A minibinder for D,D-heptose 1,7-bisphosphate phosphatase

The target was D,D-heptose 1,7-bisphosphate phosphatase from Nitrospirota, or possibly one domain of it.

Target sequence: MEGYTIFLDRDGTLNPDPGYIKSPDQFELFPGVAEALARLKLAGARLILITNQSGIARGLLSRHNLEAIHKKLRHLLSQAGATLDGIYFCPHHPDDGCRCRKPNRGMIDQAVQERGVDLGRSYVIGDHLRDIGLAKRVGARSVLVTTGVTRWQELEGLTDTHLIPDRVEASLTKAVDWLLSDVNRGALSRPE

Starting binder sequence: MSKDDLSFEVKSSDEFKEELVEKVIKILEEGSKELLENLLLYAVYYALKYGDPKYKRLKNIVKKIYKKYDKNPDSKIEDHKDLIEELKK

This is the structural model for those sequences.
Amino acid sequence: MEGYTIFLDRDGTLNPDPGYIKSPDQFELFPGVAEALARLKLAGARLILITNQSGIARGLLSRHNLEAIHKKLRHLLSQAGATLDGIYFCPHHPDDGCRCRKPNRGMIDQAVQERGVDLGRSYVIGDHLRDIGLAKRVGARSVLVTTGVTRWQELEGLTDTHLIPDRVEASLTKAVDWLLSDVNRGALSRPE
Amino acid sequence: MSKDDLSFEVKSSDEFKEELVEKVIKILEEGSKELLENLLLYAVYYALKYGDPKYKRLKNIVKKIYKKYDKNPDSKIEDHKDLIEELKK
Repeated sequence: MEGYTIFLDRDGTLNPDPGYIKSPDQFELFPGVAEALARLKLAGARLILITNQSGIARGLLSRHNLEAIHKKLRHLLSQAGATLDGIYFCPHHPDDGCRCRKPNRGMIDQAVQERGVDLGRSYVIGDHLRDIGLAKRVGARSVLVTTGVTRWQELEGLTDTHLIPDRVEASLTKAVDWLLSDVNRGALSRPE
Repeated sequence: MSKDDLSFEVKSSDEFKEELVEKVIKILEEGSKELLENLLLYAVYYALKYGDPKYKRLKNIVKKIYKKYDKNPDSKIEDHKDLIEELKK
């Protein structure tokens, strides 16, 4: 996966989503997540976290709390040999009209500016249809994981066929299995 | 059965039917609403992705099984026999 970037949602994708995680003590990875991300790093992928954190605007946690949570996240990943190449978050309330809250593309645009991301070689993995919408806006491929908040009714009710995910997988581990297979099919189309 | 066992690749409506029949039976034997709801999410996804009436028909049968199970989570696989046979067709 050299030259590929995987944009990762946090809550419902890497870890259970109980609503608002306010401290490191409340943060644990789903089984197999750290190992799955290590497989992507071994394959040469860049891993970038993109997460909406409206709990900051709502006064439910501080930026310091979020930093402590993400320090724990990096530690848990490092135990399996995985690293994150970037972390981006949106601290705003949904009503603030900001450019960074997913499905707006501001966090990805910042990552492109700061790290030179090739969006044509990018995937977005998340548990919410807003992650799929974000992927569509930036021209990345999309994977919806079923470990989070999206229910069959939301998918059945889609009126915009562009919001149909490129893949649905049961977990991040299964998403990584598919990603590695999908890139190999694309590599047969490119004579590298 | 785990959630990871629900991930499957589908190349035809016959493969879709076979996967759904197998998984519905296993899930109902275990009695897991969560697994059945996740299977329904997959069924909805493939029906949207392919747009073929055969996929939609199969998805609708799984939806009926889910809704019946949701109303009576103590139900047994025998209580779903008619819908499972419909799914096999």

Every structure and every effect on binding described here was computed rather than measured.

1. The replacement S2K ranked about level with the starting design. Neither serine nor lysine at this position, in the binder's N-terminal loop, held a steady contact with the target. The neighboring Lys3 gained a hydrogen bond to the backbone of target Thr146, to no apparent benefit, and the starting sequence remained the working design.

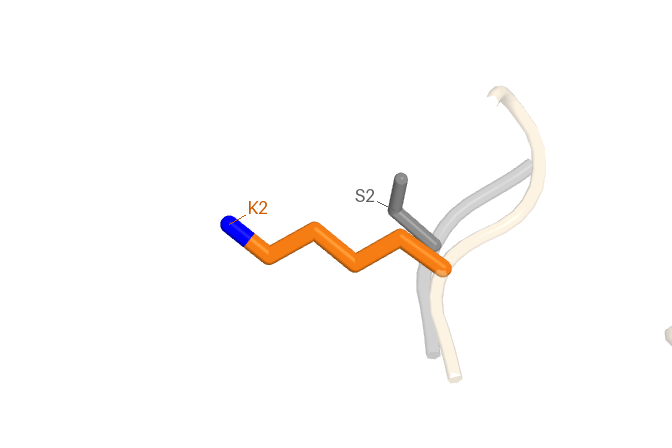
The S2K site, with no target residue near enough to draw; in the close-ups, the old side chain is gray, the new one orange and target residues blue. Throughout, dashed lines are the polar contacts of just the one model drawn; the text goes by what most predictions agree on, which may be fewer bonds.

2. For K59L, in binder helix 3, the predicted effect was neutral. Lys59 had formed a salt bridge with target Glu156, which the uncharged leucine only grazed. Binder Glu37 also lost its salt bridge to target Arg151, so neither ion pair seemed essential. Lys59 stayed.

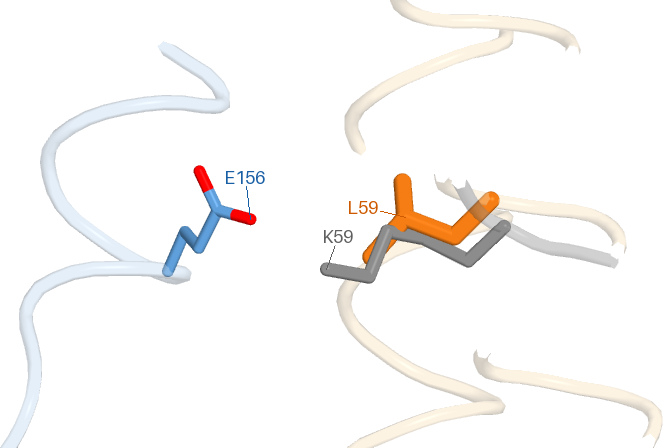
K59L beside target Glu156.

3. V44Y was expected neither to help nor to hurt. Val44, in binder helix 2, lay against Trp152, Leu155 and Glu156 of a target helix. Tyrosine kept those contacts and hydrogen-bonded to Glu156, but binder Ser7 and Tyr45 lost some of theirs. Gains and losses may have canceled, and valine was retained.

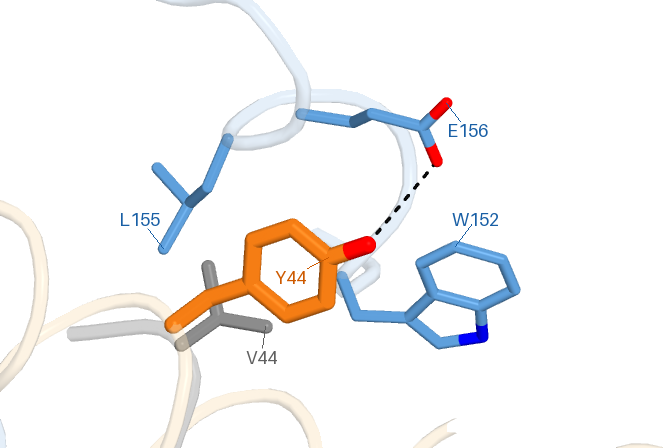
V44Y with target Trp152, Leu155 and Glu156.

4. Y66N left the ranking essentially unchanged and was not adopted. Tyr66, in binder helix 3, had rested against target Trp152, which the smaller asparagine hardly reached. This aromatic contact looked dispensable, perhaps because several residues of helix 2 also covered the tryptophan.

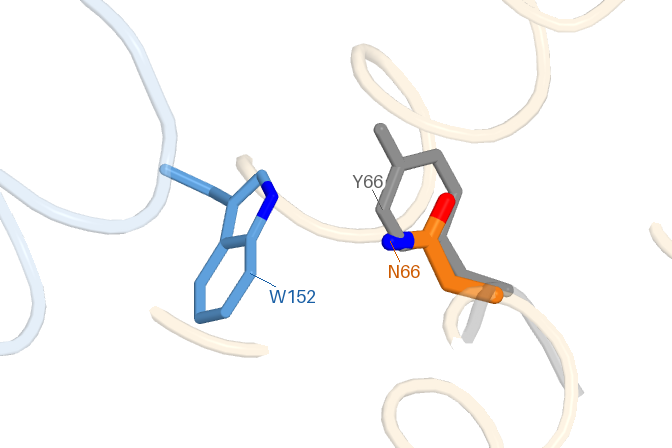
Y66N near target Trp152.

5. L48Y was predicted to destabilize the complex severely. Leu48, in binder helix 2, had nestled against target Leu155 and Ile164. Tyrosine still touched Ile164 but exchanged Leu155 for Leu158, hydrogen-bonding to the latter's backbone, while binder Tyr45 lost touch with Ile164. The new bond probably could not make up for disturbing a close aliphatic fit, and the replacement was dropped.

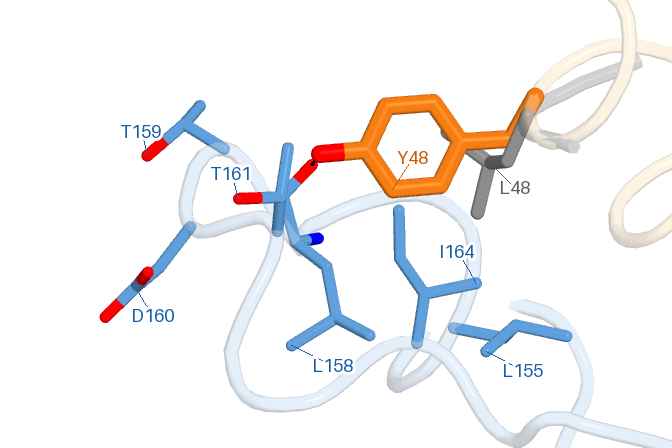
L48Y among target Leu155, Leu158, Thr159, Asp160, Thr161 and Ile164.

6. With D4E, the binder was predicted to bind about as well as before. Asp4, in the N-terminal loop, hydrogen-bonded to target Ser171 and lay against Lys174. Glutamate did the same, with a little more contact at Ser171. Either acidic side chain seemed to suit the site, and Asp4 remained.

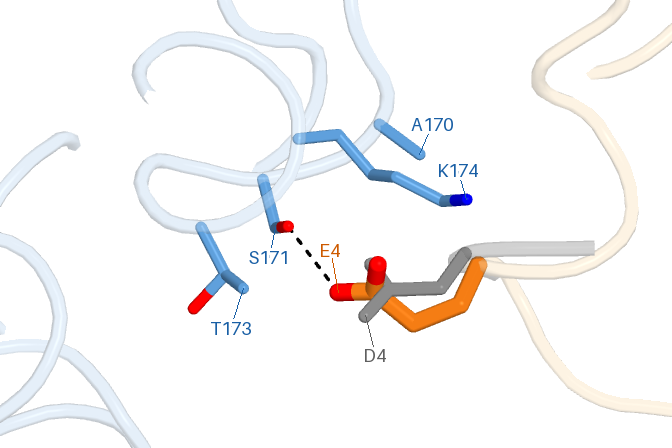
D4E with target Ala170, Ser171, Thr173 and Lys174.

7. E37L ranked far worse than the working design and was discarded. Glu37, in binder helix 2, had paired with target Arg151 and touched Trp152. Leucine spread over Thr150, Arg151, Trp152 and Leu155 without the salt bridge, and binder Ser7 and Leu41 lost contacts. That bridge had vanished harmlessly in trial 2, so its loss alone was a poor explanation. A hydrophobic side chain at this partly polar spot may have shifted how the binder sat.

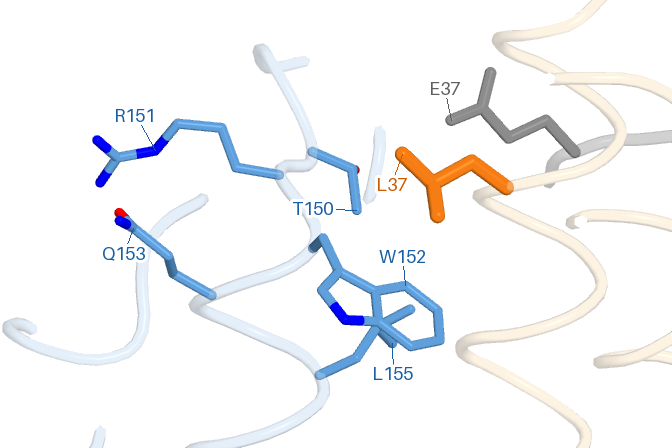
E37L with target Thr150, Arg151, Trp152, Gln153 and Leu155.

8. The predicted effect of Y42I was positive. Tyr42, in binder helix 2, had lain along target Val168 and Glu169, hydrogen-bonding to the backbone of Val168 and Ala170. Isoleucine gave all this up and touched Thr146 instead. Elsewhere, binder Asn38 lost its hydrogen bond to Thr146, while Phe8 gained a backbone hydrogen bond to target Arg167. Removing the bulky ring may have let the binder settle better against the target strand. Y42I entered the working design.

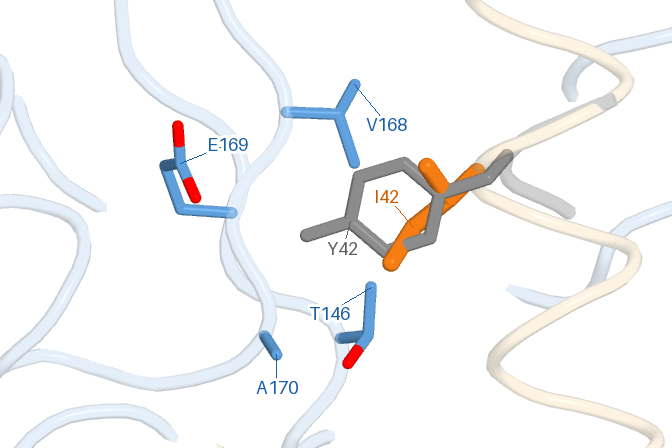
Y42I with target Thr146, Val168, Glu169 and Ala170.

9. V44F was predicted to bind much worse. Like valine, phenylalanine contacted target Trp152, Leu155 and Glu156, though binder Lys59 lost its apparently dispensable salt bridge to Glu156. Size alone did not explain the result, since tyrosine had been tolerated here, albeit before Y42I. Possibly a ring beside the Glu156 carboxylate needed a hydroxyl to bond with it. Val44 was kept.

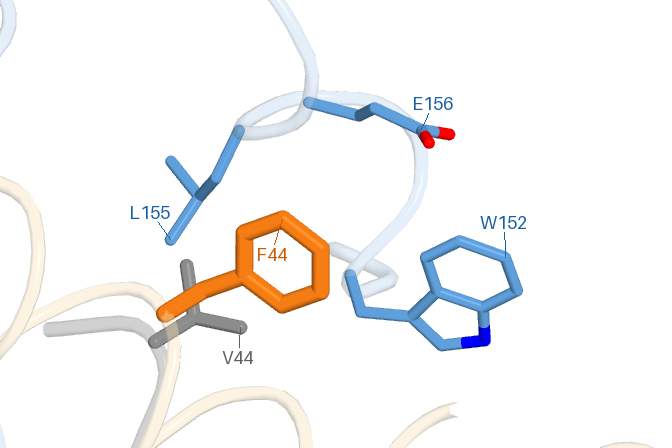
V44F with target Trp152, Leu155 and Glu156.

10. N38W was expected to hurt. Asn38, in binder helix 2, rested against target Thr146; tryptophan added a hydrogen bond there and reached Ala170. Contacts shifted elsewhere too: binder Glu9 gained a salt bridge to target Arg167, but the Phe8 backbone bond to that residue disappeared. The large indole may have nudged the binder out of its preferred position, and it was not carried forward.

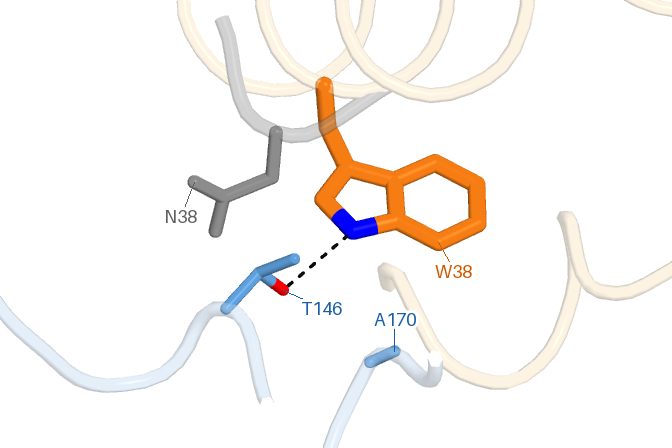
N38W with target Thr146 and Ala170.

11. At the same position, N38T was predicted to stabilize the complex. Threonine touched target Thr146 much as asparagine had, while binder Lys3 reached target Ala170 and Leu41 regained contact with Arg151. These modest changes did not clearly explain the gain, although a compact, branched side chain plausibly fitted a space too tight for tryptophan. The working design now carried N38T/Y42I.

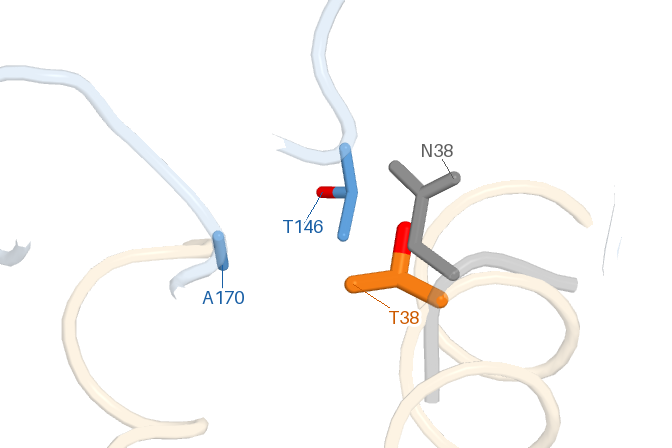
N38T with target Thr146 and Ala170.

12. Y45N ranked better. Tyr45, in binder helix 2, had stretched across target Ile164, Asp166, Arg167 and Val168, with a hydrogen bond to the Asp166 backbone. Asparagine touched only Val168, but its neighbors gained: binder Ile42 reached Val168, Lys49 met Asp166, and Lys63 lay against Glu156. As at position 42, losing a tyrosine may have allowed the helix a closer fit. Y45N joined the working design.

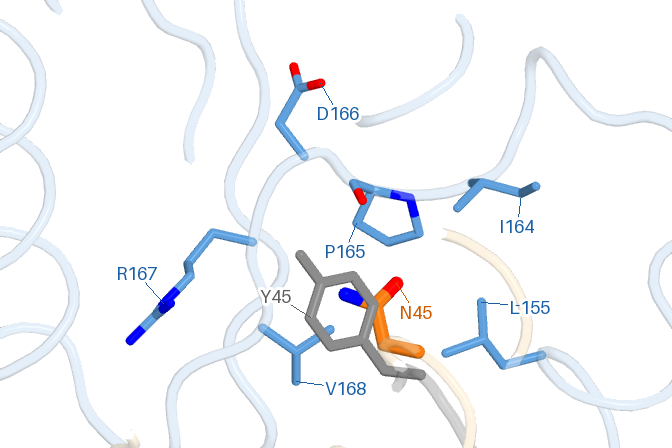
Y45N with target Leu155, Ile164, Pro165, Asp166, Arg167 and Val168.

13. K67G had no appreciable predicted effect. Lys67 had leaned on target Trp152, whereas glycine, lacking a side chain, made no lasting contact. Binder Lys49 also came near the like-charged target Arg141. As with Tyr66, this contact with the tryptophan appeared peripheral, and the working design was unchanged.

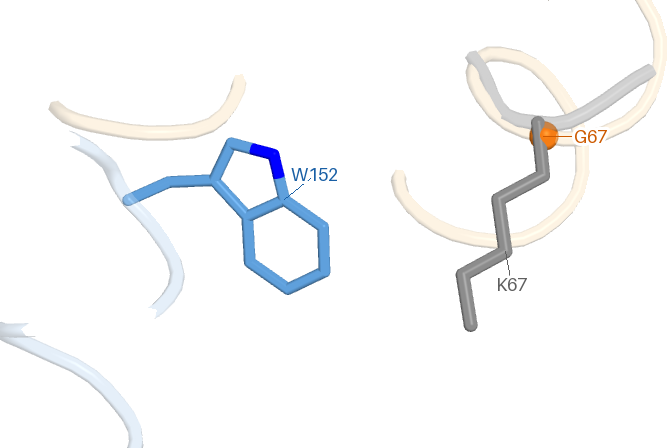
K67G near target Trp152.

14. S7V was expected to hurt badly and was set aside. Ser7, in the binder's N-terminal loop, hydrogen-bonded to target Glu169 and touched Lys174. Valine kept the Lys174 contact but had no hydroxyl to offer the carboxylate. With no other contacts changing, the lost hydrogen bond was the likeliest cause.

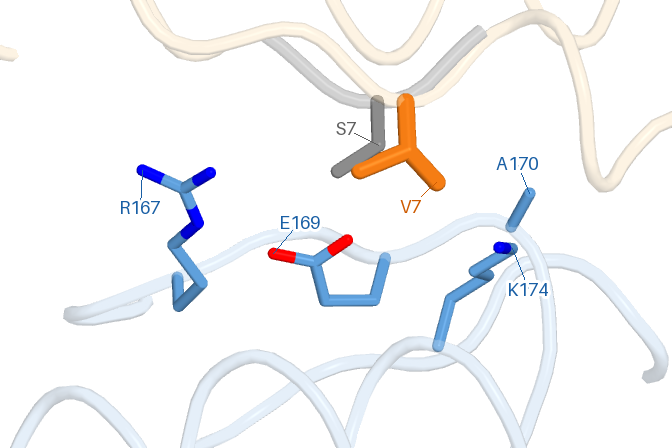
S7V with target Arg167, Glu169, Ala170 and Lys174.

15. K49R ranked on a par with the working design. Lys49, in binder helix 2, touched target Asp166; arginine formed a salt bridge with it and also reached Ile164. The ion pair brought no evident gain, perhaps because water competed for both charges, so lysine stayed.

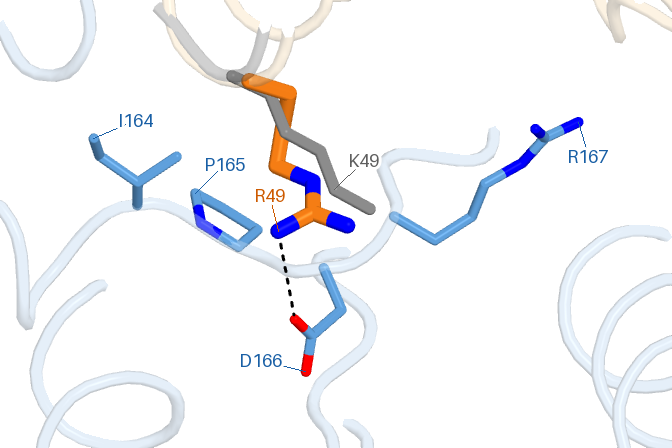
K49R with target Ile164, Pro165, Asp166 and Arg167.

16. For S7R, the predicted effect was strongly negative. Arginine lost the serine's hydrogen bond to target Glu169 and extended toward Asp177, placing its positive charge close to Lys174. New contacts from binder Asp4 and Leu41 did not compensate. Repulsion may have contributed, but the loss shared with valine was the bond to Glu169. Ser7 was retained.

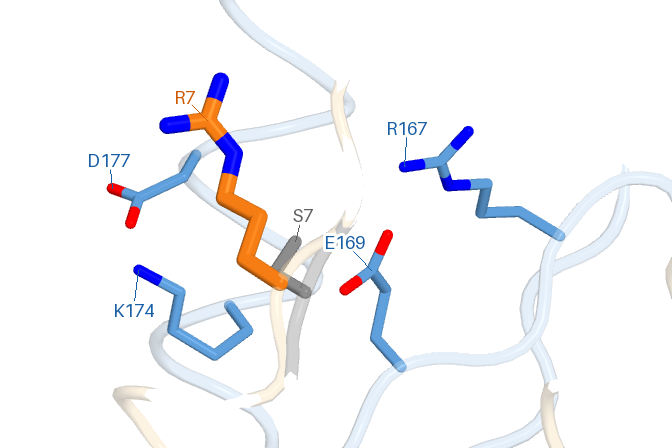
S7R with target Arg167, Glu169, Lys174 and Asp177.

17. E9D was predicted neither to stabilize nor to destabilize the complex. Neither glutamate nor aspartate at this binder loop position engaged the target consistently, so shortening the side chain presumably had little to disturb. The replacement was not kept.

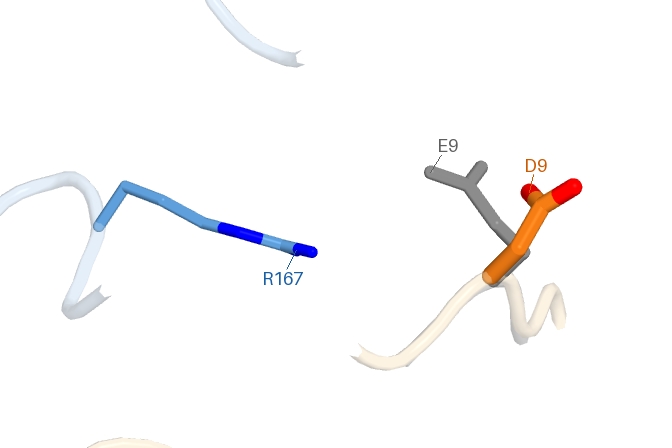
E9D near target Arg167.

The best design overall carried N38T/Y42I/Y45N, all in helix 2. It ranked far better than the starting design, and its interface was predicted with confidence.

Final binder sequence: MSKDDLSFEVKSSDEFKEELVEKVIKILEEGSKELLETLLLIAVNYALKYGDPKYKRLKNIVKKIYKKYDKNPDSKIEDHKDLIEELKK

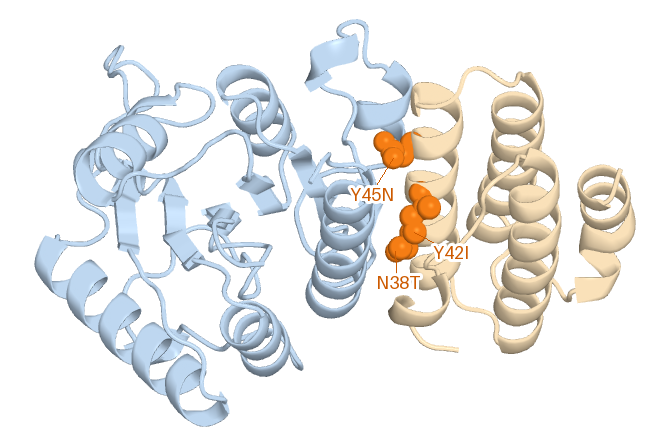
The final complex, with the target pale blue, the binder pale orange and the side chains changed by N38T/Y42I/Y45N as orange spheres.

Against this target, the predictions favored a binder helix with compact side chains and a hydrophobic face. Binder Leu40, Leu41, Val44 and Leu48 together covered target Trp152, Leu155 and Ile164, although Leu40 and Leu41 were never varied. Leucine was preferred to tyrosine at 48, and neither aromatic ring improved on valine at 44. Facing target Thr146, Val168 and Ala170, smaller residues did best: threonine at 38, isoleucine at 42 and asparagine at 45, even where a larger side chain offered more hydrogen bonds.

Around this core, the predictions favored a small hydrogen-bond donor at binder position 7, with serine bonding to target Glu169, and glutamate over leucine at 37, even though the final model lacked its salt bridge. Either acidic residue served at 4, beside target Ser171 and Lys174. The Phe8 backbone and Tyr46 also hydrogen-bonded to target Arg167, but neither position was tested. The replacements tried at 2, 9, 49, 59, 66 and 67 mattered little. Those to avoid were valine or arginine at 7, leucine at 37, tryptophan at 38, phenylalanine at 44 and tyrosine at 48.